# Designing a minibinder against a Lachnospiraceae acetyltransferase

The target is a predicted acetyltransferase from Lachnospiraceae, possibly a single domain of it.

Target sequence: MELVRVQDSDYRKTYELYMSFPENENGYMNNVYGYSYEQFLEWIEKKRNWSLGKELPEGFVPDTTYVLVDEDIYVGVFNLRHCLNDFLREGAGHIGYCISKKYRGKGYATKGLELTITKARQMSFTE

Starting binder sequence: RRDWVIELAFAFLEQFVRALGEDEDDEDGGAANIPVFVVDDDDGPSLEIELPISDGDSSFTFVFTVPLEGRSESELRELLADFARDVLRALRSQ

In silico complex, binder last:
Amino acid sequence: MELVRVQDSDYRKTYELYMSFPENENGYMNNVYGYSYEQFLEWIEKKRNWSLGKELPEGFVPDTTYVLVDEDIYVGVFNLRHCLNDFLREGAGHIGYCISKKYRGKGYATKGLELTITKARQMSFTE
Amino acid sequence: RRDWVIELAFAFLEQFVRALGEDEDDEDGGAANIPVFVVDDDDGPSLEIELPISDGDSSFTFVFTVPLEGRSESELRELLADFARDVLRALRSQ
């Protein structure tokens, strides 16, 4: 079981996963709700750039979006917003997640959060 | 400079999500947005955690905000534990 960045995933599988999510659930916002596949591919390139800190709009911080993959099954997504620099640190971490309804009740949210928090700790140590 | 505060906040949220998963119907634990902030204002830096929770027909946002000045790691850990107990108590009394 592993986290795979959305830009490194199978785009068709990831698109189908996102299309299975509601627009909103418990504060999780599906930012590609209602997208065509072509619009989704454009969003993927945006996420690639943002995860590298490139082409960020003013006031945005880098973030990375992961798919949780269990033996080639795409079960859910985890968003991690990166921290700000030391002198102007106002945002801490921010984690959002959504597990596909047909894979819920199997402990995926807890395991995915553990993996995502590990990524966040690694980013915090590199400042 | 406050990296251990951020790590403590994330470690706490992992524990809290685990506790929620044990006490809730598994079908409803599948999505959340969990912001953790260090907010810097005129009174100094503060830790802020927001937990939006849905419970059937109701929707709540639980907010924990505490000034960081003058607080040790162990004191902050205790305050976060108190917050977790308050949230769980509120959900169970529904």
């Amino acid at each position: 079981m592993e986290l795979v960045r959305v830009q490194d995933s199978d785009y068709r599988k990831t698109y189908e996963l996102y299309m299975s999510f509601p627009e909103n659930e418990n504060g999780y916002m599906n930012n590609v709700y209602g997208y065509s596949y072509e619009q989704f591919l454009e969003w993927i390139e945006k996420k690639r750039n943002w995860s590298l800190g490139k082409e960020l709009p003013e006031g945005f911080v880098p973030d990375t979006t992961y798919v949780l993959v269990d033996e080639d099954i795409y079960v859910g997504v985890f968003n991690l917003r990166h921290c700000l620099n030391d002198f102007l640190r106002e945002g801490a971490g921010h984690i959002g997640y959504c597990i596909s309804k047909k894979y819920r009740g199997k402990g995926y949210a807890t395991k995915g959060l553990e993996l995502t928090i590990t990524k966040a700790r690694q980013m915090s140590f590199t400042e | 400079r406050r990296d251990w505060v951020i790590e403590l906040a994330f470690a706490f949220l992992e524990q809290f999500v685990r506790a929620l998963g044990e006490d809730e119907d598994d079908e409803d634990g599948g999505a959340a947005n969990i912001p953790v902030f260090v907010v810097d204002d005129d009174d100094g830096p503060s830790l802020e955690i927001e937990l939006p929770i849905s419970d059937g027909d109701s929707s709540f946002t639980f907010v924990f905000t505490v000034p960081l000045e003058g607080r040790s790691e162990s004191e902050l850990r205790e305050l976060l534990a108190d917050f977790a107990r308050d949230v769980l108590r509120a959900l169970r009394s529904q």

All structures here are computed, and every effect on binding comes from a calculation rather than an experiment.

## D3R + F10N + V38P + P52N

Problem: In the binder, helix residue Phe10 rests on target Ala120, while Asp3 has no lasting contact. On the strands, Val38 grazes target Arg89 and Ala92, and Pro52 lies against target Asn26. What does replacing all four do?

Solution: Predicted affinity is much lower, and no reliable bound structure emerges. Losing an aromatic ring and putting proline into a strand are both plausible causes. The starting design remains the parent sequence, which changes only when a mutant improves on it.

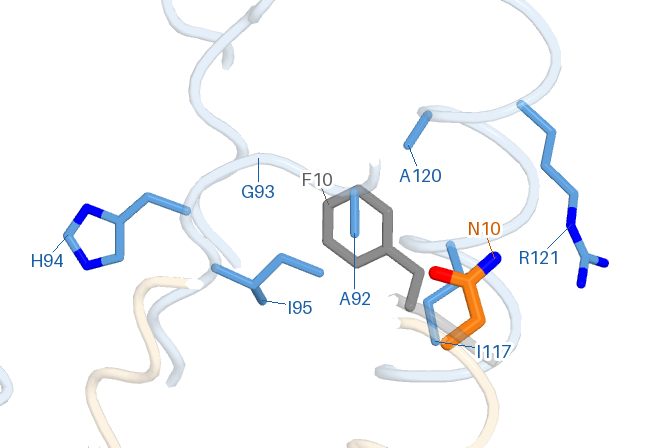
F10N near target Ile117, Ala120 and Arg121, with the old side chain gray, the new one orange and target residues blue. Here and below, any dashes link polar atoms that lie close in one sampled model; the discussion ignores those that don't recur across predictions.

## I6L + F10Y + E14D + A31L

Problem: Binder Ile6 brushes target Ala92 and Ser124, Phe10 meets Ala120, and Glu14 skims Ile117. Binder Ala31, on the first strand, sits against target Glu25 and Cys98, its backbone bonded to Asn26. How do these mostly conservative mutations fare?

Solution: They are predicted to weaken binding greatly, leaving the pose uncertain. Leucine may be too large for position 31, though the other mutations could contribute.

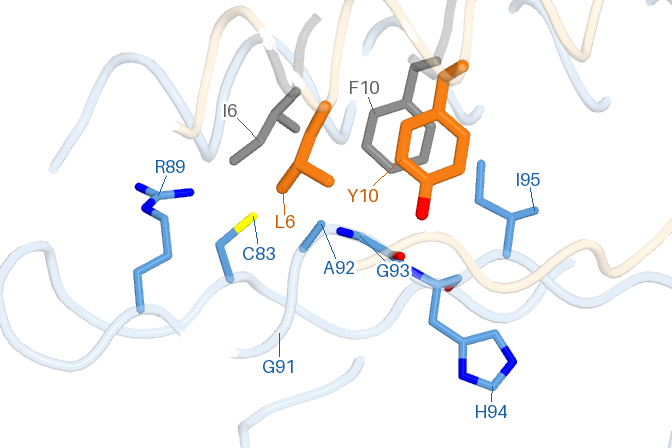
F10Y and I6L overlaid on the parent's pose, near target Ala92, Gly93 and His94.

## L13F + L20Q + P35D + S54G

Problem: Binder helix residues Leu13 and Leu20 make no consistent target contact. Strand residue Pro35 leans on target His94, and loop residue Ser54 hydrogen-bonds through its backbone to target Asn26. What follows from changing them?

Solution: This combination is predicted to boost binding greatly and becomes the parent sequence. Phe13 reaches target Gly93, His94, Ile95 and Ile117, and Gln20 hydrogen-bonds to target Thr110. Asp35 forms a salt bridge with target Arg81 and a hydrogen bond with His94, while Gly54 adds backbone pairing with target Asn26. The ring probably fills a hydrophobic space that leucine could not, but the credit cannot be divided here.

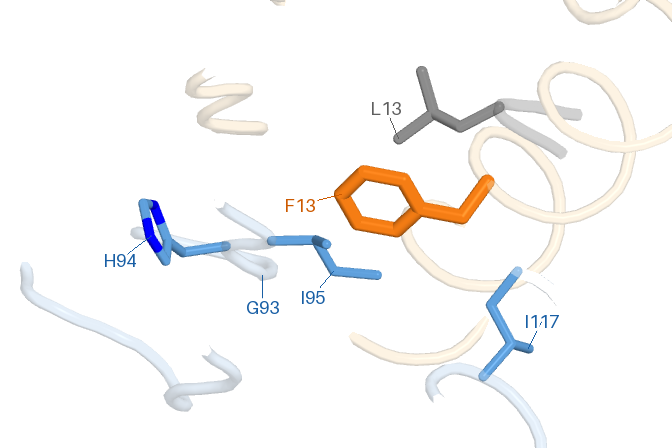
L13F beside target Gly93, His94, Ile95 and Ile117.

## E27D + G29A + A32P + D35E

Problem: In the binder's loop, Glu27 lightly touches target Arg104 and Gly105, and Gly29 bonds through its backbone to target Tyr97. Strand residue Ala32 packs and pairs backbones with that tyrosine, while Asp35 holds target Arg81 and His94. Which way does binding move?

Solution: Predicted affinity falls sharply, with no dependable pose, and the parent stays. Proline lacks a backbone NH, so A32P may break the strand pairing.

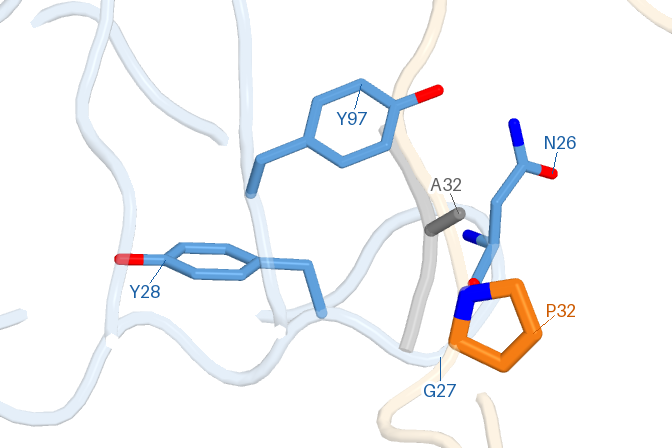
A32P with target Asn26, Gly27, Tyr28 and Tyr97.

## A9R + I34R + V36I + P52S

Problem: Binder Ala9 touches target Ala92, and Pro52 now rests on target Gly27. Binder Ile34 pairs backbones with target Ile95, and Val36 with Ala92 and Gly93. What is the effect of a set that includes two arginines?

Solution: The mutant is predicted to diminish binding severely and cannot be placed with confidence. Long, charged side chains may fit poorly beside this nonpolar stretch of target.

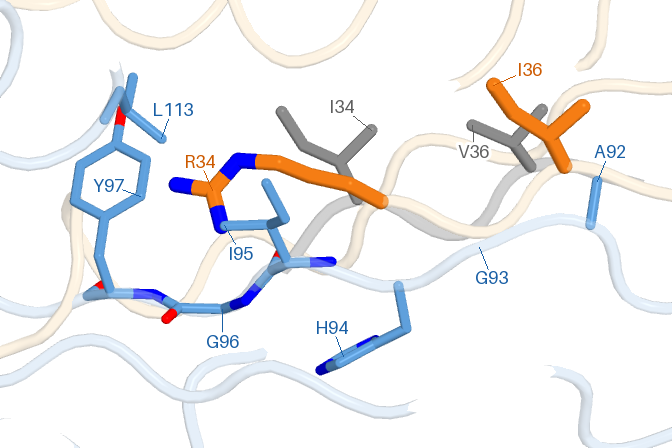
V36I and I34R superimposed on the parent's pose, along target Ala92 through Tyr97.

## V17L + S58K

Problem: Binder helix residue Val17 nestles against target Leu113 and Glu114, while loop residue Ser58 has no regular contact. What comes of enlarging both?

Solution: Predicted affinity is far lower, and the complex is uncertain. Leucine might crowd the target helix or lysine might disturb the binder's loop; the contacts do not settle it.

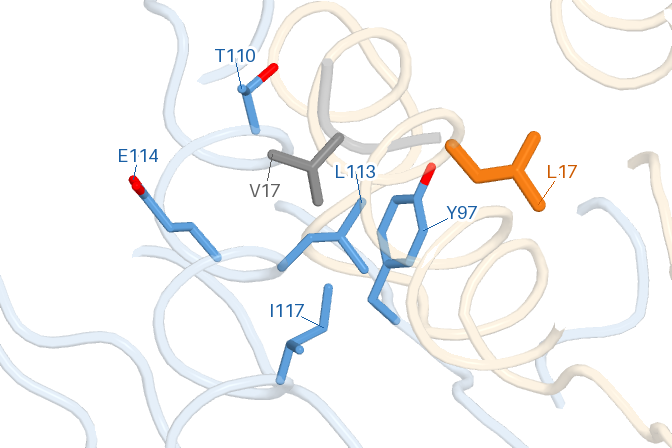
V17L placed on the parent's pose, facing target Leu113, Glu114 and Ile117.

## A31S + P45L

Problem: Binder Ala31 packs against target Glu25 and Cys98, with a backbone bond to Asn26. Pro45, on the binder's second strand, has no stable contact. What does this pair do?

Solution: It is predicted to weaken binding, so the parent is kept. Ser31 retains the packing and hydrogen-bonds to target Glu25, but the backbone bond to Asn26 disappears. Leu45 makes no contact. A hydroxyl must shed water to enter an interface, which may cost more than its new bond repays.

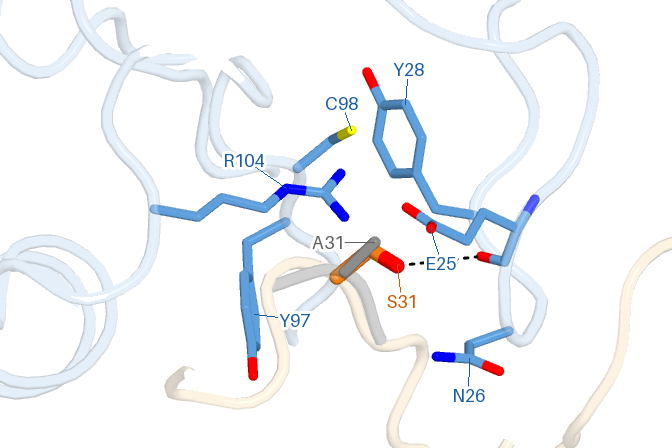
A31S among target Glu25, Asn26 and Cys98.

## R2Y + I6E + F13K + P52Y

Problem: Binder Arg2 just reaches target Glu90, and Ile6 grazes Ala92 and Ser124. Binder Phe13 covers target Gly93 through Ile95 and Ile117, and Pro52 meets Gly27. How does this redistribution of rings and charges turn out?

Solution: A large loss of binding is predicted, with no trustworthy pose. Lys13 is a natural suspect, since it would put a charge between the target's isoleucines.

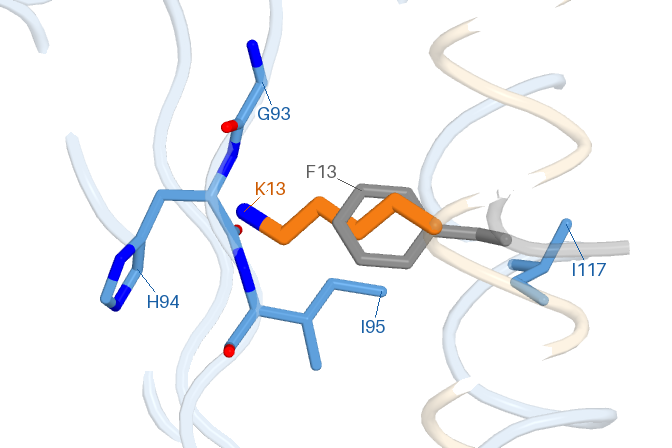
F13K overlaid on the parent's pose, near target His94, Ile95 and Ile117.

## F16Q + G30Y

Problem: Binder helix residue Phe16 lies on target Leu113, and loop residue Gly30 pairs backbones with target Ile99. What happens when one position loses a ring and the other gains one?

Solution: The exchange is predicted to diminish binding strongly, and the binder's placement becomes doubtful. Glutamine offers the leucine less nonpolar surface, and tyrosine may not fit where glycine approaches so closely.

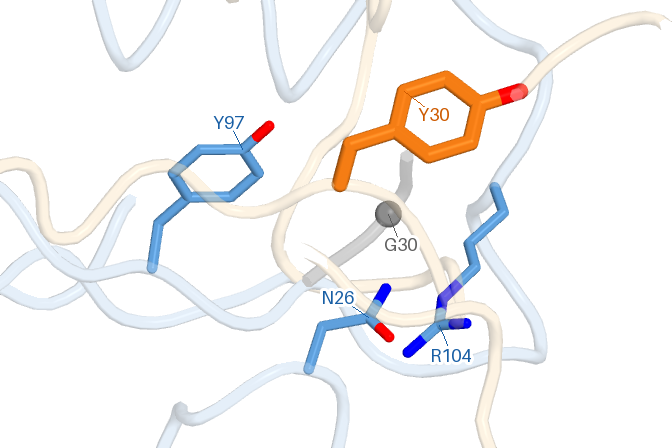
G30Y set onto the parent's pose, with target Asn26, Tyr97 and Arg104.

## E7H + V39S

Problem: Glu7, on the binder's first helix, forms a salt bridge with target Arg121. Binder strand residue Val39 skims target Arg89. How does the interface respond?

Solution: Predicted affinity is lower, and the parent stands. His7 has no persistent contact, and Ser39 only brushes target Leu88. The lost charge pair is the likeliest reason, although serine also favors strands less than valine does.

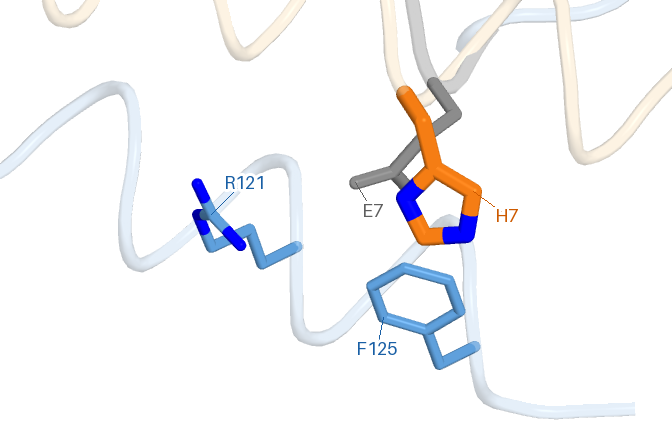
E7H near target Arg121 and Phe125.

## N33P + V39E

Problem: Binder strand residue Asn33 pairs backbones with target Asn26, rests on Gly27 and hydrogen-bonds to His94. Binder Val39 has its glancing contact with target Arg89. What do proline and glutamate bring?

Solution: They are predicted to weaken binding drastically, and no convincing complex forms in the model. Proline can reproduce neither asparagine's backbone NH nor its polar side chain, which may explain the loss.

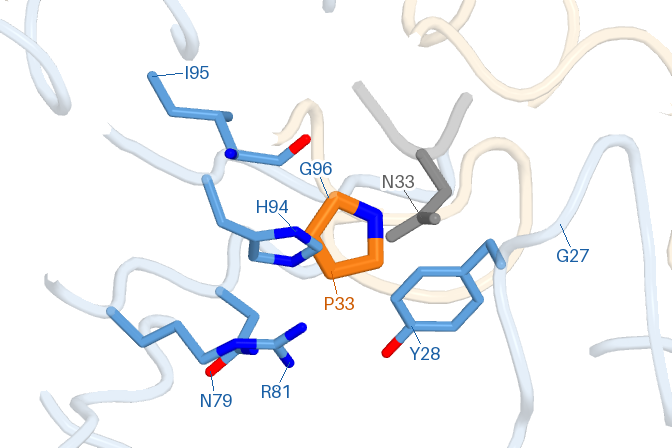
N33P superimposed on the parent's pose, near target Gly27, Tyr28 and His94.

## F13L + A32L

Problem: Binder Phe13 spans target Gly93, His94, Ile95 and Ile117, while Ala32 packs and pairs with target Tyr97. How does leucine serve at both sites?

Solution: The mutant is predicted to diminish binding and is set aside. Leu32 keeps alanine's contacts, whereas Leu13 retains only target Ile95 and Ile117. That smaller footprint suggests the ring matters, though L13F is not reversed in isolation.

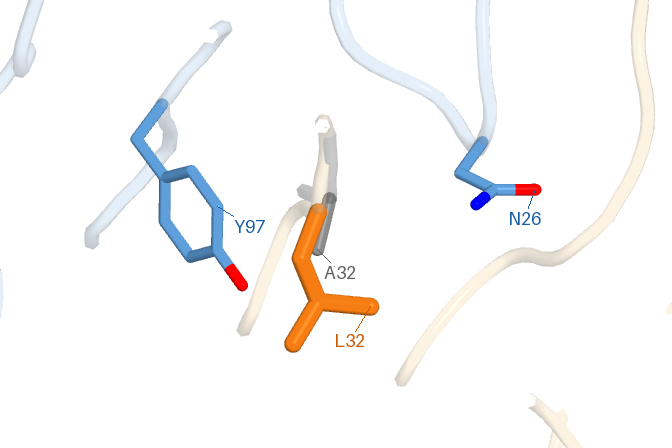
A32L beside target Asn26 and Tyr97.

## F10H + G30V + I34V + P52A

Problem: Binder Phe10 now lies across target Ala120, Arg121 and Ser124. Binder Gly30 and Ile34 pair backbones with target Ile99 and Ile95, respectively, and Pro52 touches target Gly27. Where do these mutations lead?

Solution: Predicted affinity drops steeply, without a reliable pose. As before, replacing Phe10 or Gly30 accompanies a large loss, possibly through poorer packing or a strained loop.

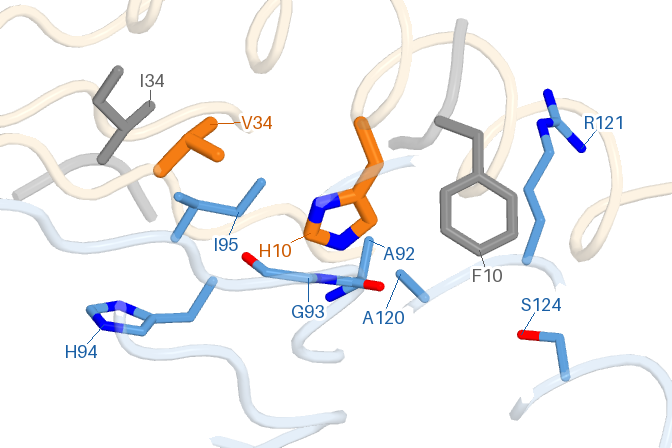
F10H and I34V overlaid on the parent's pose, with target Ile95, Ala120, Arg121 and Ser124.

## G29V + S59A

Problem: Binder Gly29 makes a backbone hydrogen bond to target Tyr97, and Ser59 has no sustained contact. What results from making both loop positions more hydrophobic?

Solution: The pair is predicted to strengthen binding and becomes the parent sequence. Val29 keeps the backbone bond, and Ala59 makes no contact. Binder Asp28 gains packing on target Gly107 and hydrogen bonds to Thr110, while binder Asn33 loses its bond to target His94. Valine may restrict the loop to a shape that presents Asp28 well.

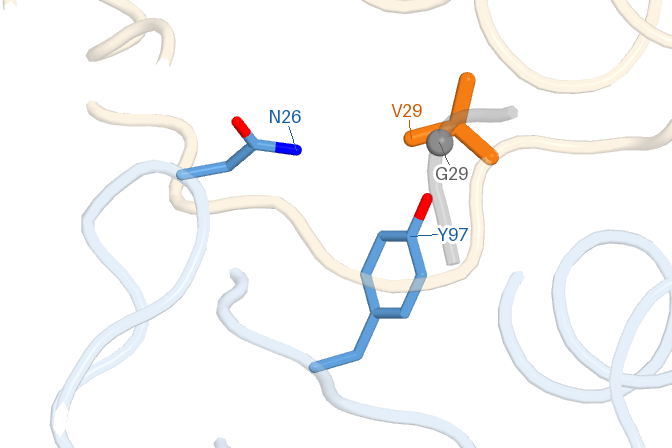
G29V with target Asn26 and Tyr97.

## A31S + L88F

Problem: Binder Ala31 still contacts target Glu25, Cys98 and Asn26. Leu88, on the binder's second helix, has no steady contact. How does serine fare with this partner and parent?

Solution: Predicted affinity is lower, so the parent is unchanged. Ser31 preserves alanine's contacts and adds hydrogen bonds to target Glu25 and Asn26, and binder Asp28 gains one to target Tyr108. Phe88 makes no contact. The added bonds do not explain the loss; burying a hydroxyl may again be costly.

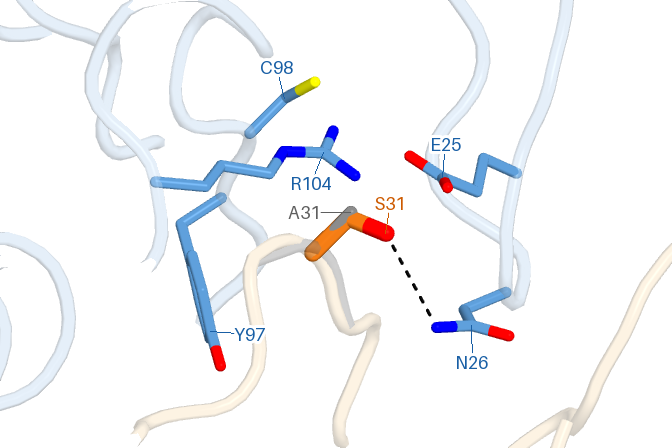
A31S near target Glu25, Asn26 and Cys98.

## V17L + P52Q

Problem: Binder Val17 sits against target Leu113 and Glu114, and Pro52 against target Gly27. What do longer side chains do here?

Solution: They are predicted to weaken binding. Leu17 additionally reaches target Thr110 and Ile117, and Gln52 still touches Gly27. Binder Phe13 and Asn33 regain contacts with target Gly93 and His94, respectively. However, target Asn26 loses its backbone pairing with binder Asn33 and its packing against binder Leu91. A small shift of the binder may cost more than the new packing provides.

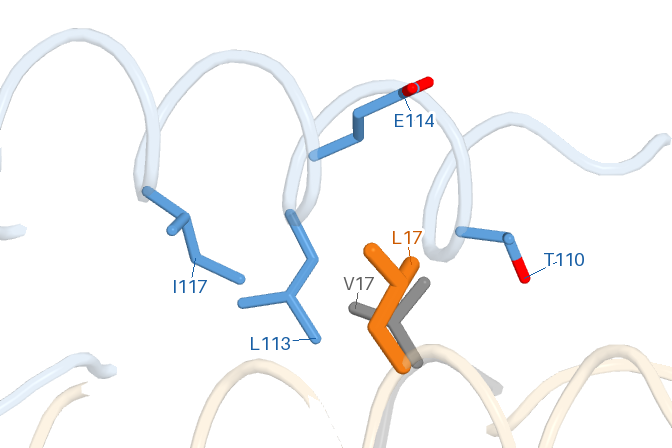
V17L against target Thr110, Leu113, Glu114 and Ile117.

## What the predictions favor

The best design carries L13F + L20Q + G29V + P35D + S54G + S59A. Its predicted affinity is much higher than the starting design's, and its modelled interface is confident.

Final binder sequence: RRDWVIELAFAFFEQFVRAQGEDEDDEDVGAANIDVFVVDDDDGPSLEIELPIGDGDSAFTFVFTVPLEGRSESELRELLADFARDVLRALRSQ

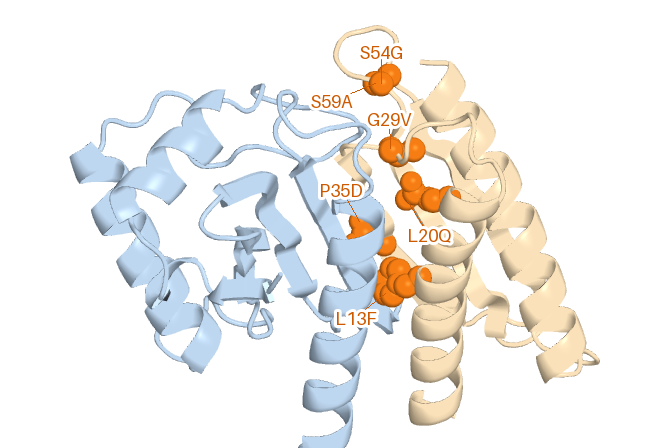
The final complex, with the target pale blue, the binder pale orange and side chains that differ from the start as orange spheres.

The predictions favor a binder whose backbone, from Gly30 to Val38, pairs along the target between Ile99 and Glu90. Target Asn26 provides another anchor, bonding to the backbones of binder Ala31, Asn33 and Gly54. Small residues appear to suit binder positions 30 and 31, and aspartate at 35 bonds to target His94. In the preceding loop, Val29 accompanies an Asp28 that bonds to target Ala109 and Thr110. The earlier contacts of binder Gln20 with Thr110 and Asp35 with Arg81 are absent from the final model, so they may be dispensable.

On the binder's first helix, the favored side chains are phenylalanines at 10, 13 and 16 and a compact valine at 17, covering target Ile95, Leu113, Ile117 and Ala120. Glutamates at 7 and 14 complement target Arg121.

The predictions disfavor proline at binder positions 32, 33 and 38, charge at 13 or 34, serine at 31, leucine at 17, and replacing Phe10, Gly30 or Pro52. Because every mutant combines several mutations, these preferences are inferences, and extra contacts alone do not guarantee higher predicted affinity.